Student: What is the target here, and where does the binder sit on it?
The target sequence is: MTQIRLLTLLLSLVVRASAEHDLQMVAWMKTINQSIDSLREMEKKTGPKAVALAERLGAAYEEMIGYWRQHGAPDAVKVSADGKAAAIVLAAAAYRGEEAQAAESIQKIGATCRPCHAAWRETTSTGKHRVKQRELK
The starting binder is: MTREEYLEKYLSEEGKKIYYDFYEKLQKKYYIESENPSEETFEKADEMEDKLEKAFFAYVESGGKNKKAKAEFDKLLKELNKN

Co-folded model of the target and the binder:
Amino acid sequence: MTQIRLLTLLLSLVVRASAEHDLQMVAWMKTINQSIDSLREMEKKTGPKAVALAERLGAAYEEMIGYWRQHGAPDAVKVSADGKAAAIVLAAAAYRGEEAQAAESIQKIGATCRPCHAAWRETTSTGKHRVKQRELK
Amino acid sequence: MTREEYLEKYLSEEGKKIYYDFYEKLQKKYYIESENPSEETFEKADEMEDKLEKAFFAYVESGGKNKKAKAEFDKLLKELNKN
């Protein structure tokens, strides 16, 4: 066995790990978008279904906070933490039947997506989305 | 187990009201109502969240028998409500 074969195996592992990070972010964004879309389509923004959707949102943002902390991206941590906070306020409002607060929280969650996308998302030449390679500070 | 499944398994309706009350207050104080939050603000928020949840669930999982956890929770809730 040659050093060329070992280097090829190491490069494959690095590429696979990088692709899994992109897929993980896409899965979190999919969960958030689907949950927000479901909430927006509901006539009432409160009750057990709304609580469950808000808890899913909160869980996704919690995992993203951990991800961005590991990657040294404090601006993305802040946006993710704001999203989690809005999701928990939504869960509480949905549990208590507070429609106005629930609707406001849904709008606030939707508003957190754009700043993070502008800062950290790029579109490849094939139209796919991936995380920008930014300087870490 | 998901957080939703855990809450349904271990909390009565009264427990859920208490849980969402303190958790919402924590999020409002440190993230929503905080102007220009620093890294220290987020560290305090994480610490308070961990302590409140640990004390609350230690009390709940004991069926109300863990009086030390109850006292810790009440102390932390007082600290959260300061302002």

Tutor: The target is a bacterial cytochrome c, from a family of electron carriers that hold a heme group. The binder is an 83-residue minibinder. Its site is a helical surface with a mostly nonpolar strip, including target Ala81, Ala85, Ile88, Val89, Ala91, Ala92 and Tyr95. Charged target residues lie around it: Glu55, Glu62, Asp82, Arg69, Lys78, Lys84 and Arg96. The structures and the binding effects alike are computed, and only experiments could confirm them.

Student: Take Glu24, on the binder's second helix. What does Glu24Ser do?

Tutor: It is predicted to be damaging, so the starting design stays the best design so far. Glu24 packs against target Val89 and Ala92 and forms a salt bridge with target Arg96. The variant's placement is too uncertain to show what Ser24 touches. A likely reason is that serine has no charge to pair with the arginine.

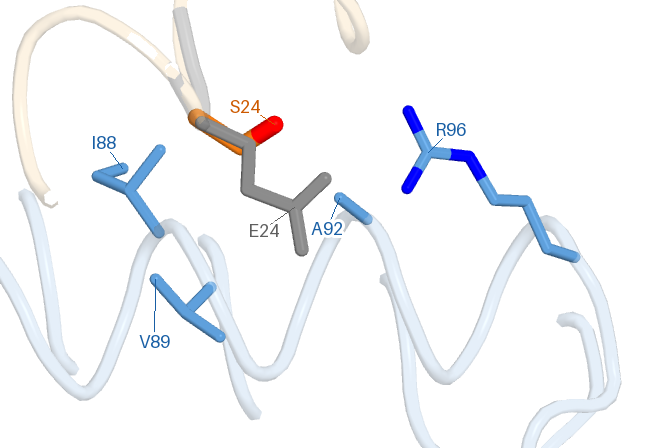
Glu24Ser, with the old side chain in gray, the new one in orange and target Ile88, Val89, Ala92 and Arg96 in blue. Only one of the repeated predictions is pictured each time, with dashes for its possible hydrogen bonds; the discussion ignores those that don't recur across predictions.

Student: And Gln27Phe, one helical turn further along?

Tutor: This variant is computed to bind worse, and it is not kept. Gln27 lies against target Ala85 and Ile88. Phenylalanine should suit nonpolar neighbors, yet the model doesn't settle on a reliable position for it, so the contacts leave the result unexplained.

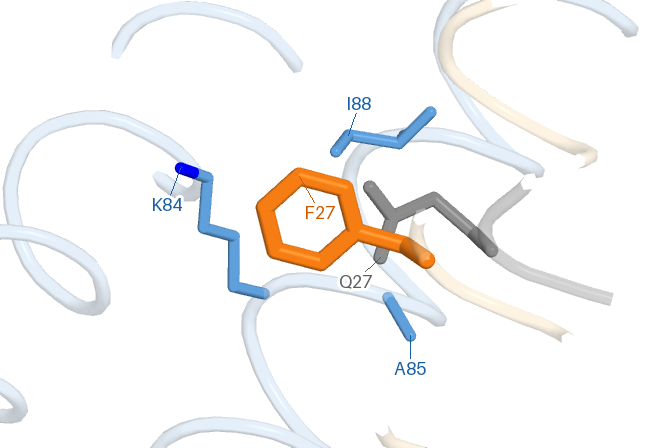
Gln27Phe, shown with target Lys84, Ala85 and Ile88.

Student: What about Tyr23Asp, on the same helix?

Tutor: Unfavorable, by the computed ranking, and the starting design still stands. Tyr23 packs on target Ile88. No dependable contacts can be read for Asp23, but a small, charged side chain is probably a poor replacement for an aromatic ring beside isoleucine.

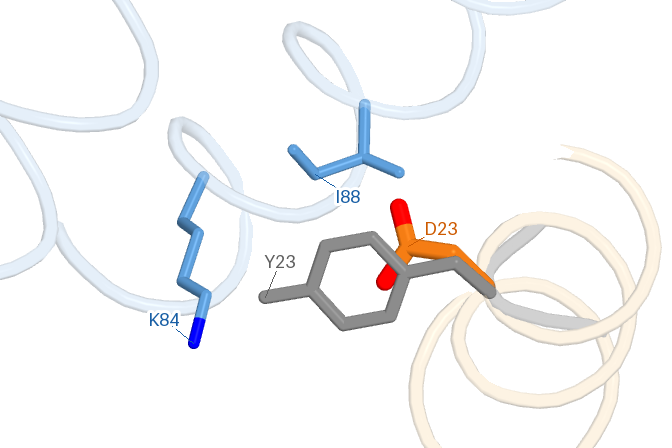
Tyr23Asp, with the variant laid onto the earlier design's pose, and target Lys84 and Ile88.

Student: Back to position 27: how does Gln27Trp fare?

Tutor: It is predicted to be strongly advantageous and becomes the best design so far. Trp27 keeps the contacts with target Ala85 and Ile88 and adds Lys84. Elsewhere, binder Tyr31 gains a hydrogen bond to target Asp82, and binder Phe42 moves from target Lys78 to Ile65 and Arg69. Binder Lys28 loses its packing on target Val89. Tryptophan's large aromatic surface probably helps cover this patch.

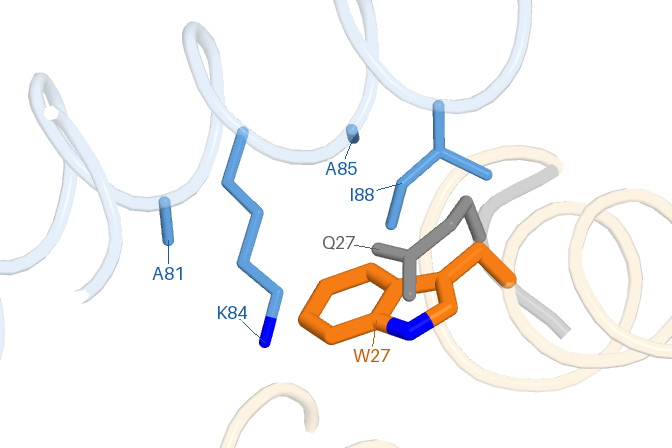
Gln27Trp, shown with target Ala81, Lys84, Ala85 and Ile88.

Student: With Trp27 in place, what does Tyr20Phe do, near the start of helix 2?

Tutor: It is expected to help, and it is carried forward. Tyr20 hydrogen-bonds to target Glu55 and packs on Glu55, Ala91, Ala92 and Tyr95. Phe20 gives up Glu55 but keeps the other three and adds Val51, while binder Tyr19 picks up a hydrogen bond to Glu55. Losing the hydroxyl probably suits these largely nonpolar surroundings.

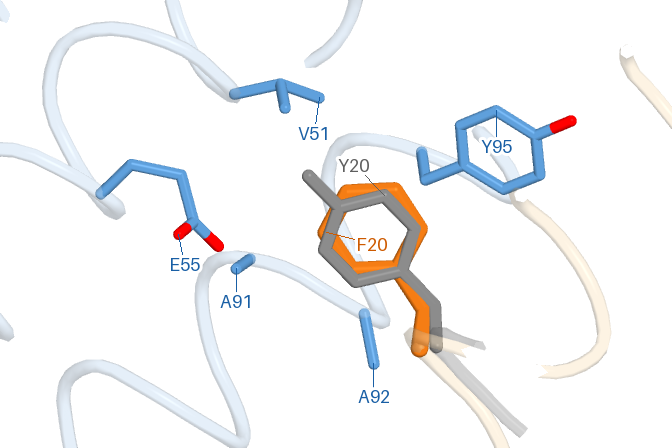
Tyr20Phe, shown with target Val51, Glu55, Ala91, Ala92 and Tyr95.

Student: Glu24 again, this time as Glu24Tyr?

Tutor: That variant is predicted to bind far worse, so Glu24 stays. In the best design so far, it packs on target Ala92 and pairs with target Arg96. The model gives no trustworthy position for Tyr24. Tyrosine offers an aromatic ring but no negative charge for the arginine, which may be the problem.

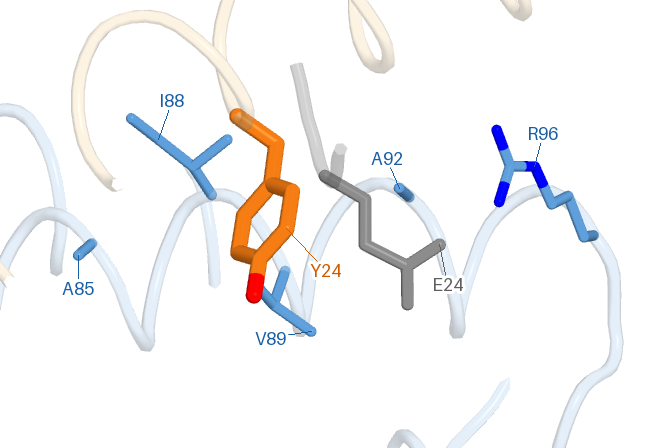
Glu24Tyr, shown with target Ala85, Ile88, Val89, Ala92 and Arg96.

Student: What happens with Lys28Ser, one turn after Glu24?

Tutor: The substitution is expected to hurt, and it is dropped. Lys28 makes only a slight contact with target Val89, and Ser28 makes no lasting one. The shorter side chain probably reaches less of the target, though so small a loss may not be the whole story.

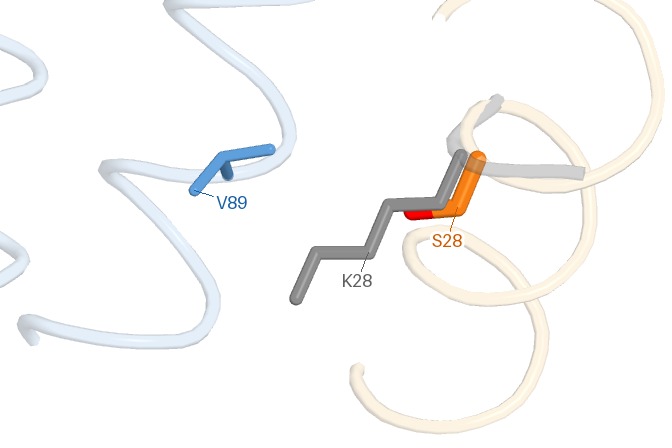
Lys28Ser, shown with target Val89.

Student: And Phe20His?

Tutor: Severely damaging, according to the prediction; Phe20 is retained. It packs on target Val51, Ala91, Ala92 and Tyr95. His20 cannot be placed with confidence. Histidine is also aromatic but more polar, which probably makes it a poorer match for this nonpolar group.

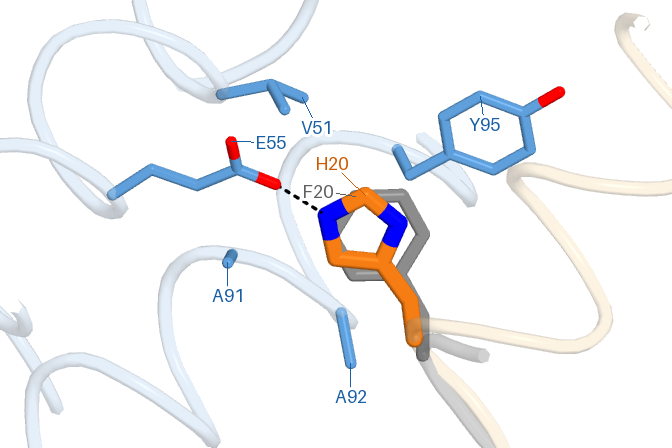
Phe20His, shown with target Val51, Glu55, Ala91, Ala92 and Tyr95.

Student: Does Glu24Trp change the picture at position 24?

Tutor: No: it too is computed to be highly unfavorable, and the best design so far is unchanged. Glu24's packing on target Ala92 and its salt bridge with target Arg96 are again what is at stake, and the new contacts can't be read reliably. Like tyrosine, tryptophan brings size without the negative charge.

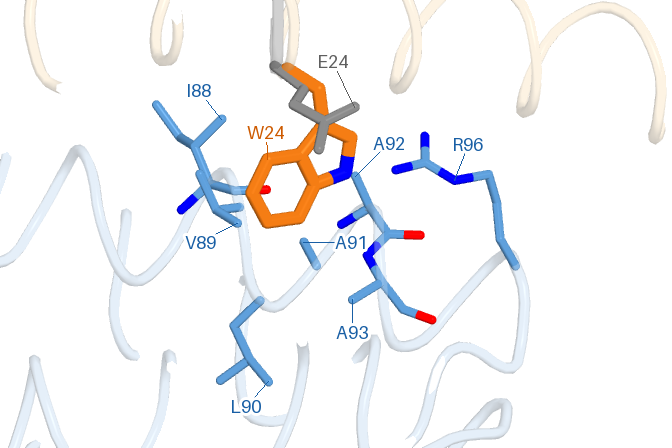
Glu24Trp, with the variant laid onto the earlier design's pose, and target Ile88, Val89, Leu90, Ala91, Ala92, Ala93 and Arg96.

Student: Now a double variant on helix 2, Glu13Trp/Tyr31His. How does it do?

Tutor: The pair is predicted to bind far worse and is not kept. Glu13 hydrogen-bonds to target Tyr95 through both its backbone and its side chain. Tyr31 packs on target Ala81, Asp82 and Ala85, and its side chain hydrogen-bonds to Asp82 and to the backbone of Lys78. Neither new residue has a dependable modelled position. Both sets of contacts may suffer, but the pair can't show which substitution matters more.

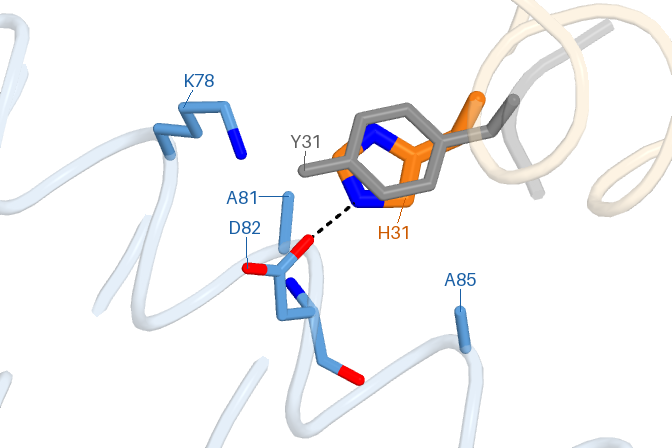
Tyr31His from the double variant, shown with target Lys78, Ala81, Asp82 and Ala85.

Student: What about Arg3Gln, on the first helix?

Tutor: It is predicted to be very damaging, so Arg3 remains. The contacts account for little of this: Arg3 and Gln3 alike only graze target Glu55. Binder Tyr19 does lose its hydrogen bond to Glu55. Removing a positive charge near an acidic residue may contribute.

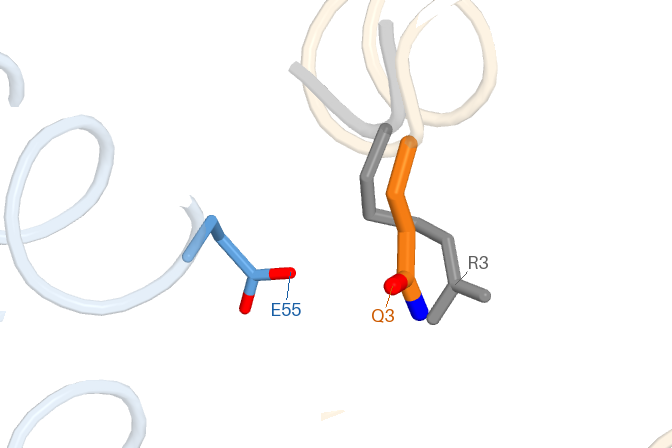
Arg3Gln, shown with target Glu55.

Student: And the pair Glu24Lys/Tyr31Ile?

Tutor: Much worse binding is predicted, and both original residues stay. Glu24 has its salt bridge with target Arg96, and Tyr31 has its packing and hydrogen bonds around target Lys78, Ala81, Asp82 and Ala85. The replacements have no reliable placement. Lys24 would put like charges near each other, and Ile31 cannot make side-chain hydrogen bonds, but the two effects can't be separated.

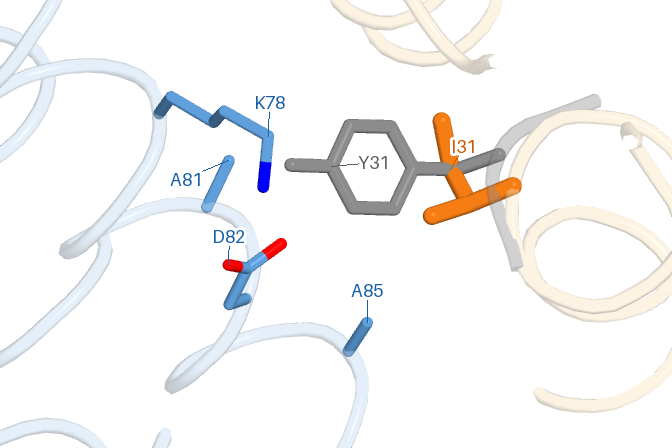
Tyr31Ile from the double variant, laid onto the earlier design's pose, with target Lys78, Ala81, Asp82 and Ala85.

Student: Position 23 has been tried as aspartate. What does Tyr23Arg do?

Tutor: It is computed to be favorable, and Arg23 joins the best design so far. Tyr23 packs on target Ile88. Arg23 keeps that contact and adds a salt bridge with target Glu55, although it also sits near the like-charged Lys84, and binder Tyr19 loses its hydrogen bond to Glu55. The new charge pairing probably outweighs those costs.

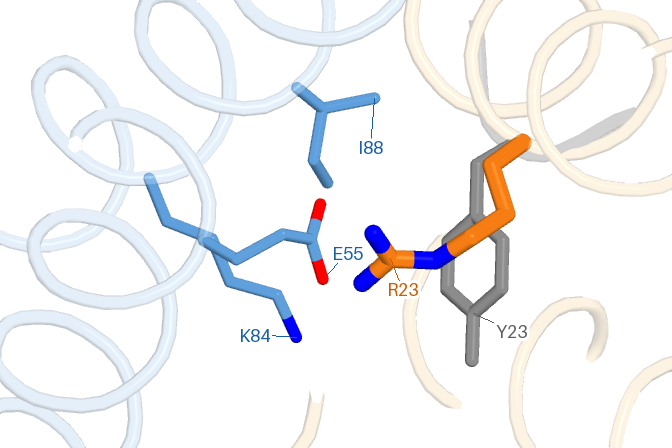
Tyr23Arg, shown with target Glu55, Lys84 and Ile88.

Student: How about Glu4Lys/Trp27Phe, which spans helices 1 and 2?

Tutor: The combination is expected to hurt badly, and it is set aside. Glu4 packs on target Ala52 and pairs with target Arg56; Lys4 has no stable contact. Phe27 still packs on target Lys84, Ala85 and Ile88, as Trp27 does. Elsewhere, binder Asp46 gains a salt bridge with target Arg69, but Arg23 loses its own with Glu55, and Tyr31 loses its hydrogen bond to Asp82. Phenylalanine's smaller ring may matter, but the pair doesn't isolate it.

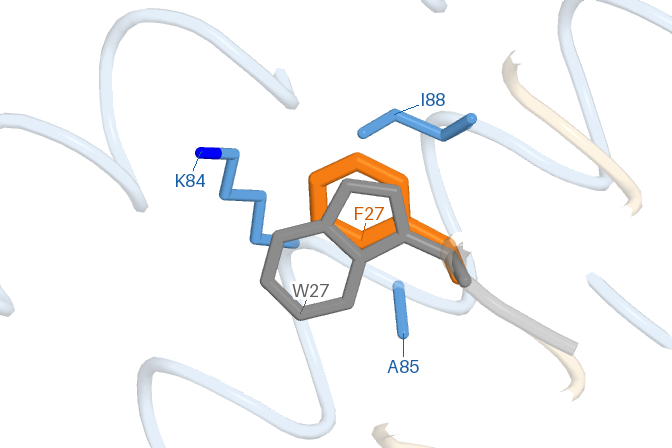
Trp27Phe from the double variant, shown with target Lys84, Ala85 and Ile88.

Student: What does Ile32Leu do, near the end of helix 2?

Tutor: It is predicted to be tolerated, with essentially no change, so Ile32 is kept. Both residues pack on target Ala85. They are nonpolar and of equal size, which fits the neutral result.

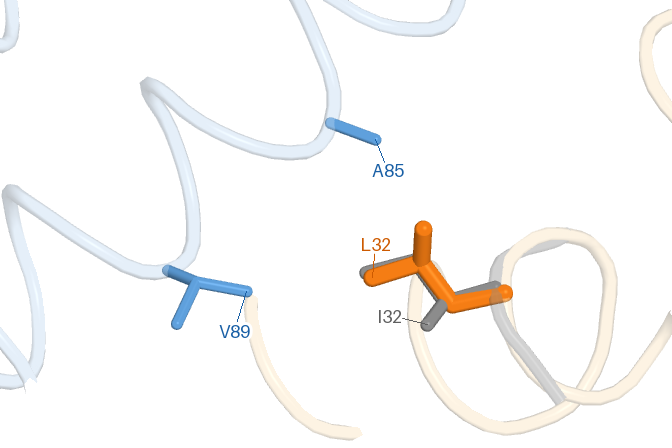
Ile32Leu, shown with target Ala85 and Val89.

Student: And Glu4Lys/Phe42Tyr, which joins helix 1 to helix 3?

Tutor: This pair is predicted to bind better, and both substitutions are carried forward. Lys4 again gives up Glu4's contacts with target Ala52 and Arg56. Tyr42 keeps Phe42's packing on target Ile65 and Ala81, and adds packing and a hydrogen bond to Lys84. Binder Arg3 gains a salt bridge with target Glu62, though it comes near Lys84, and binder Glu39 now packs on Val77. The pair alone can't say which substitution helps.

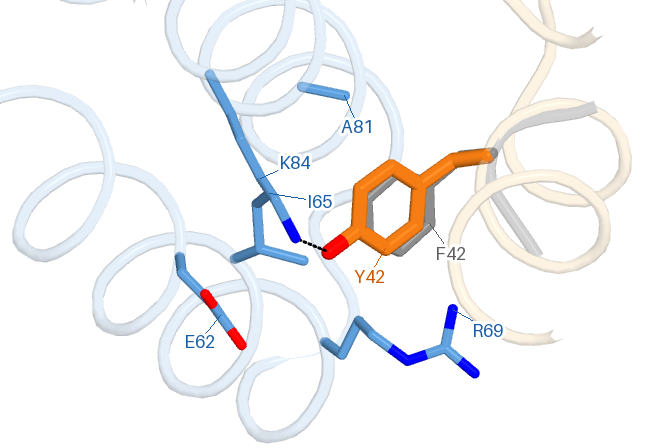
Phe42Tyr from the double variant, shown with target Glu62, Ile65, Arg69, Ala81 and Lys84.

Student: Does Glu43Asp, also on helix 3, matter?

Tutor: Hardly: the computed ranking is about level, and Glu43 stays. It packs on target Arg69 and forms a salt bridge with it. Asp43 loses the packing but keeps the salt bridge, so retaining the negative charge may be enough.

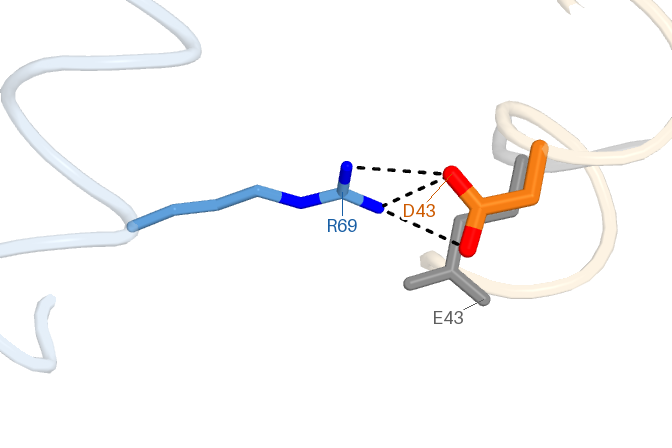
Glu43Asp, shown with target Arg69.

Student: What if position 42 goes back, as Tyr42Phe, with Lys4 left in place?

Tutor: That is predicted to be neutral, so Tyr42 remains. Phe42 keeps the packing on target Ile65 and Ala81 but loses Lys84, including the hydrogen bond. Binder Glu39 and Glu43 also lose packing on Val77 and Arg69. The hydroxyl therefore seems to add little, which hints that Lys4 accounts for much of the earlier gain, though its own contacts don't show how.

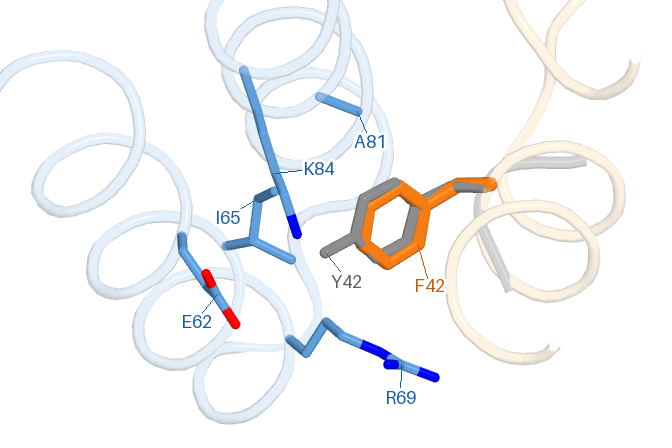
Tyr42Phe, shown with target Glu62, Ile65, Arg69, Ala81 and Lys84.

Student: So which design comes out on top?

Tutor: The one carrying Glu4Lys, Tyr20Phe, Tyr23Arg, Gln27Trp and Phe42Tyr. It is predicted to bind far better than the starting design, and its interface is modelled with confidence.
The final binder is: MTRKEYLEKYLSEEGKKIYFDFREKLWKKYYIESENPSEETYEKADEMEDKLEKAFFAYVESGGKNKKAKAEFDKLLKELNKN

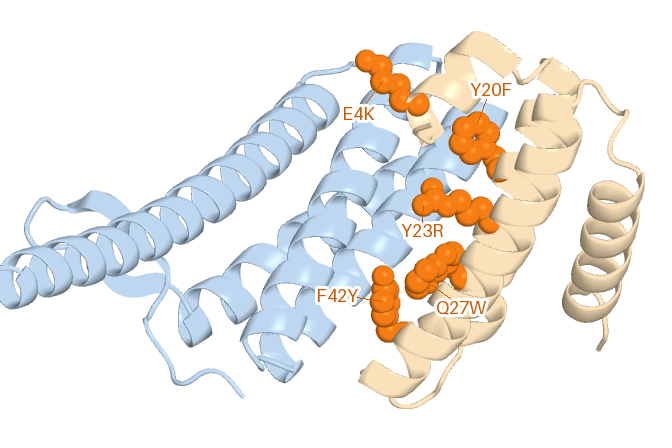
The whole final complex, with the target in pale blue, the binder in pale orange and the side chains that differ from the start as orange spheres.

Student: What does this target want from a binder, then?

Tutor: The predictions favor a second helix that carries most of the interface. Position 20 wants a nonpolar aromatic: phenylalanine ranks above tyrosine, and histidine does badly. Position 27 favors tryptophan beside target Lys84 and Ile88; phenylalanine ranks poorly there, though one of its two trials also changed position 4. Position 23 favors arginine, which can reach target Glu55, over tyrosine or aspartate.

Glutamate is best kept at position 24, facing target Arg96. Serine, tyrosine and tryptophan all rank lower, as does lysine in a paired trial. Keeping Tyr31 and Glu13 also looks prudent, but they were changed only in pairs. Lys28 is worth keeping, while position 32 accepts isoleucine or leucine.

On helix 1, Arg3 should stay, and Lys4 looks promising but unproven. On helix 3, position 42 accepts either phenylalanine or tyrosine against target Ile65 and Ala81, and position 43 needs only an acid for target Arg69. Broadly, the predictions advise against losing the negative charge near Arg96, putting polar groups against the nonpolar strip, or assuming that any aromatic will do.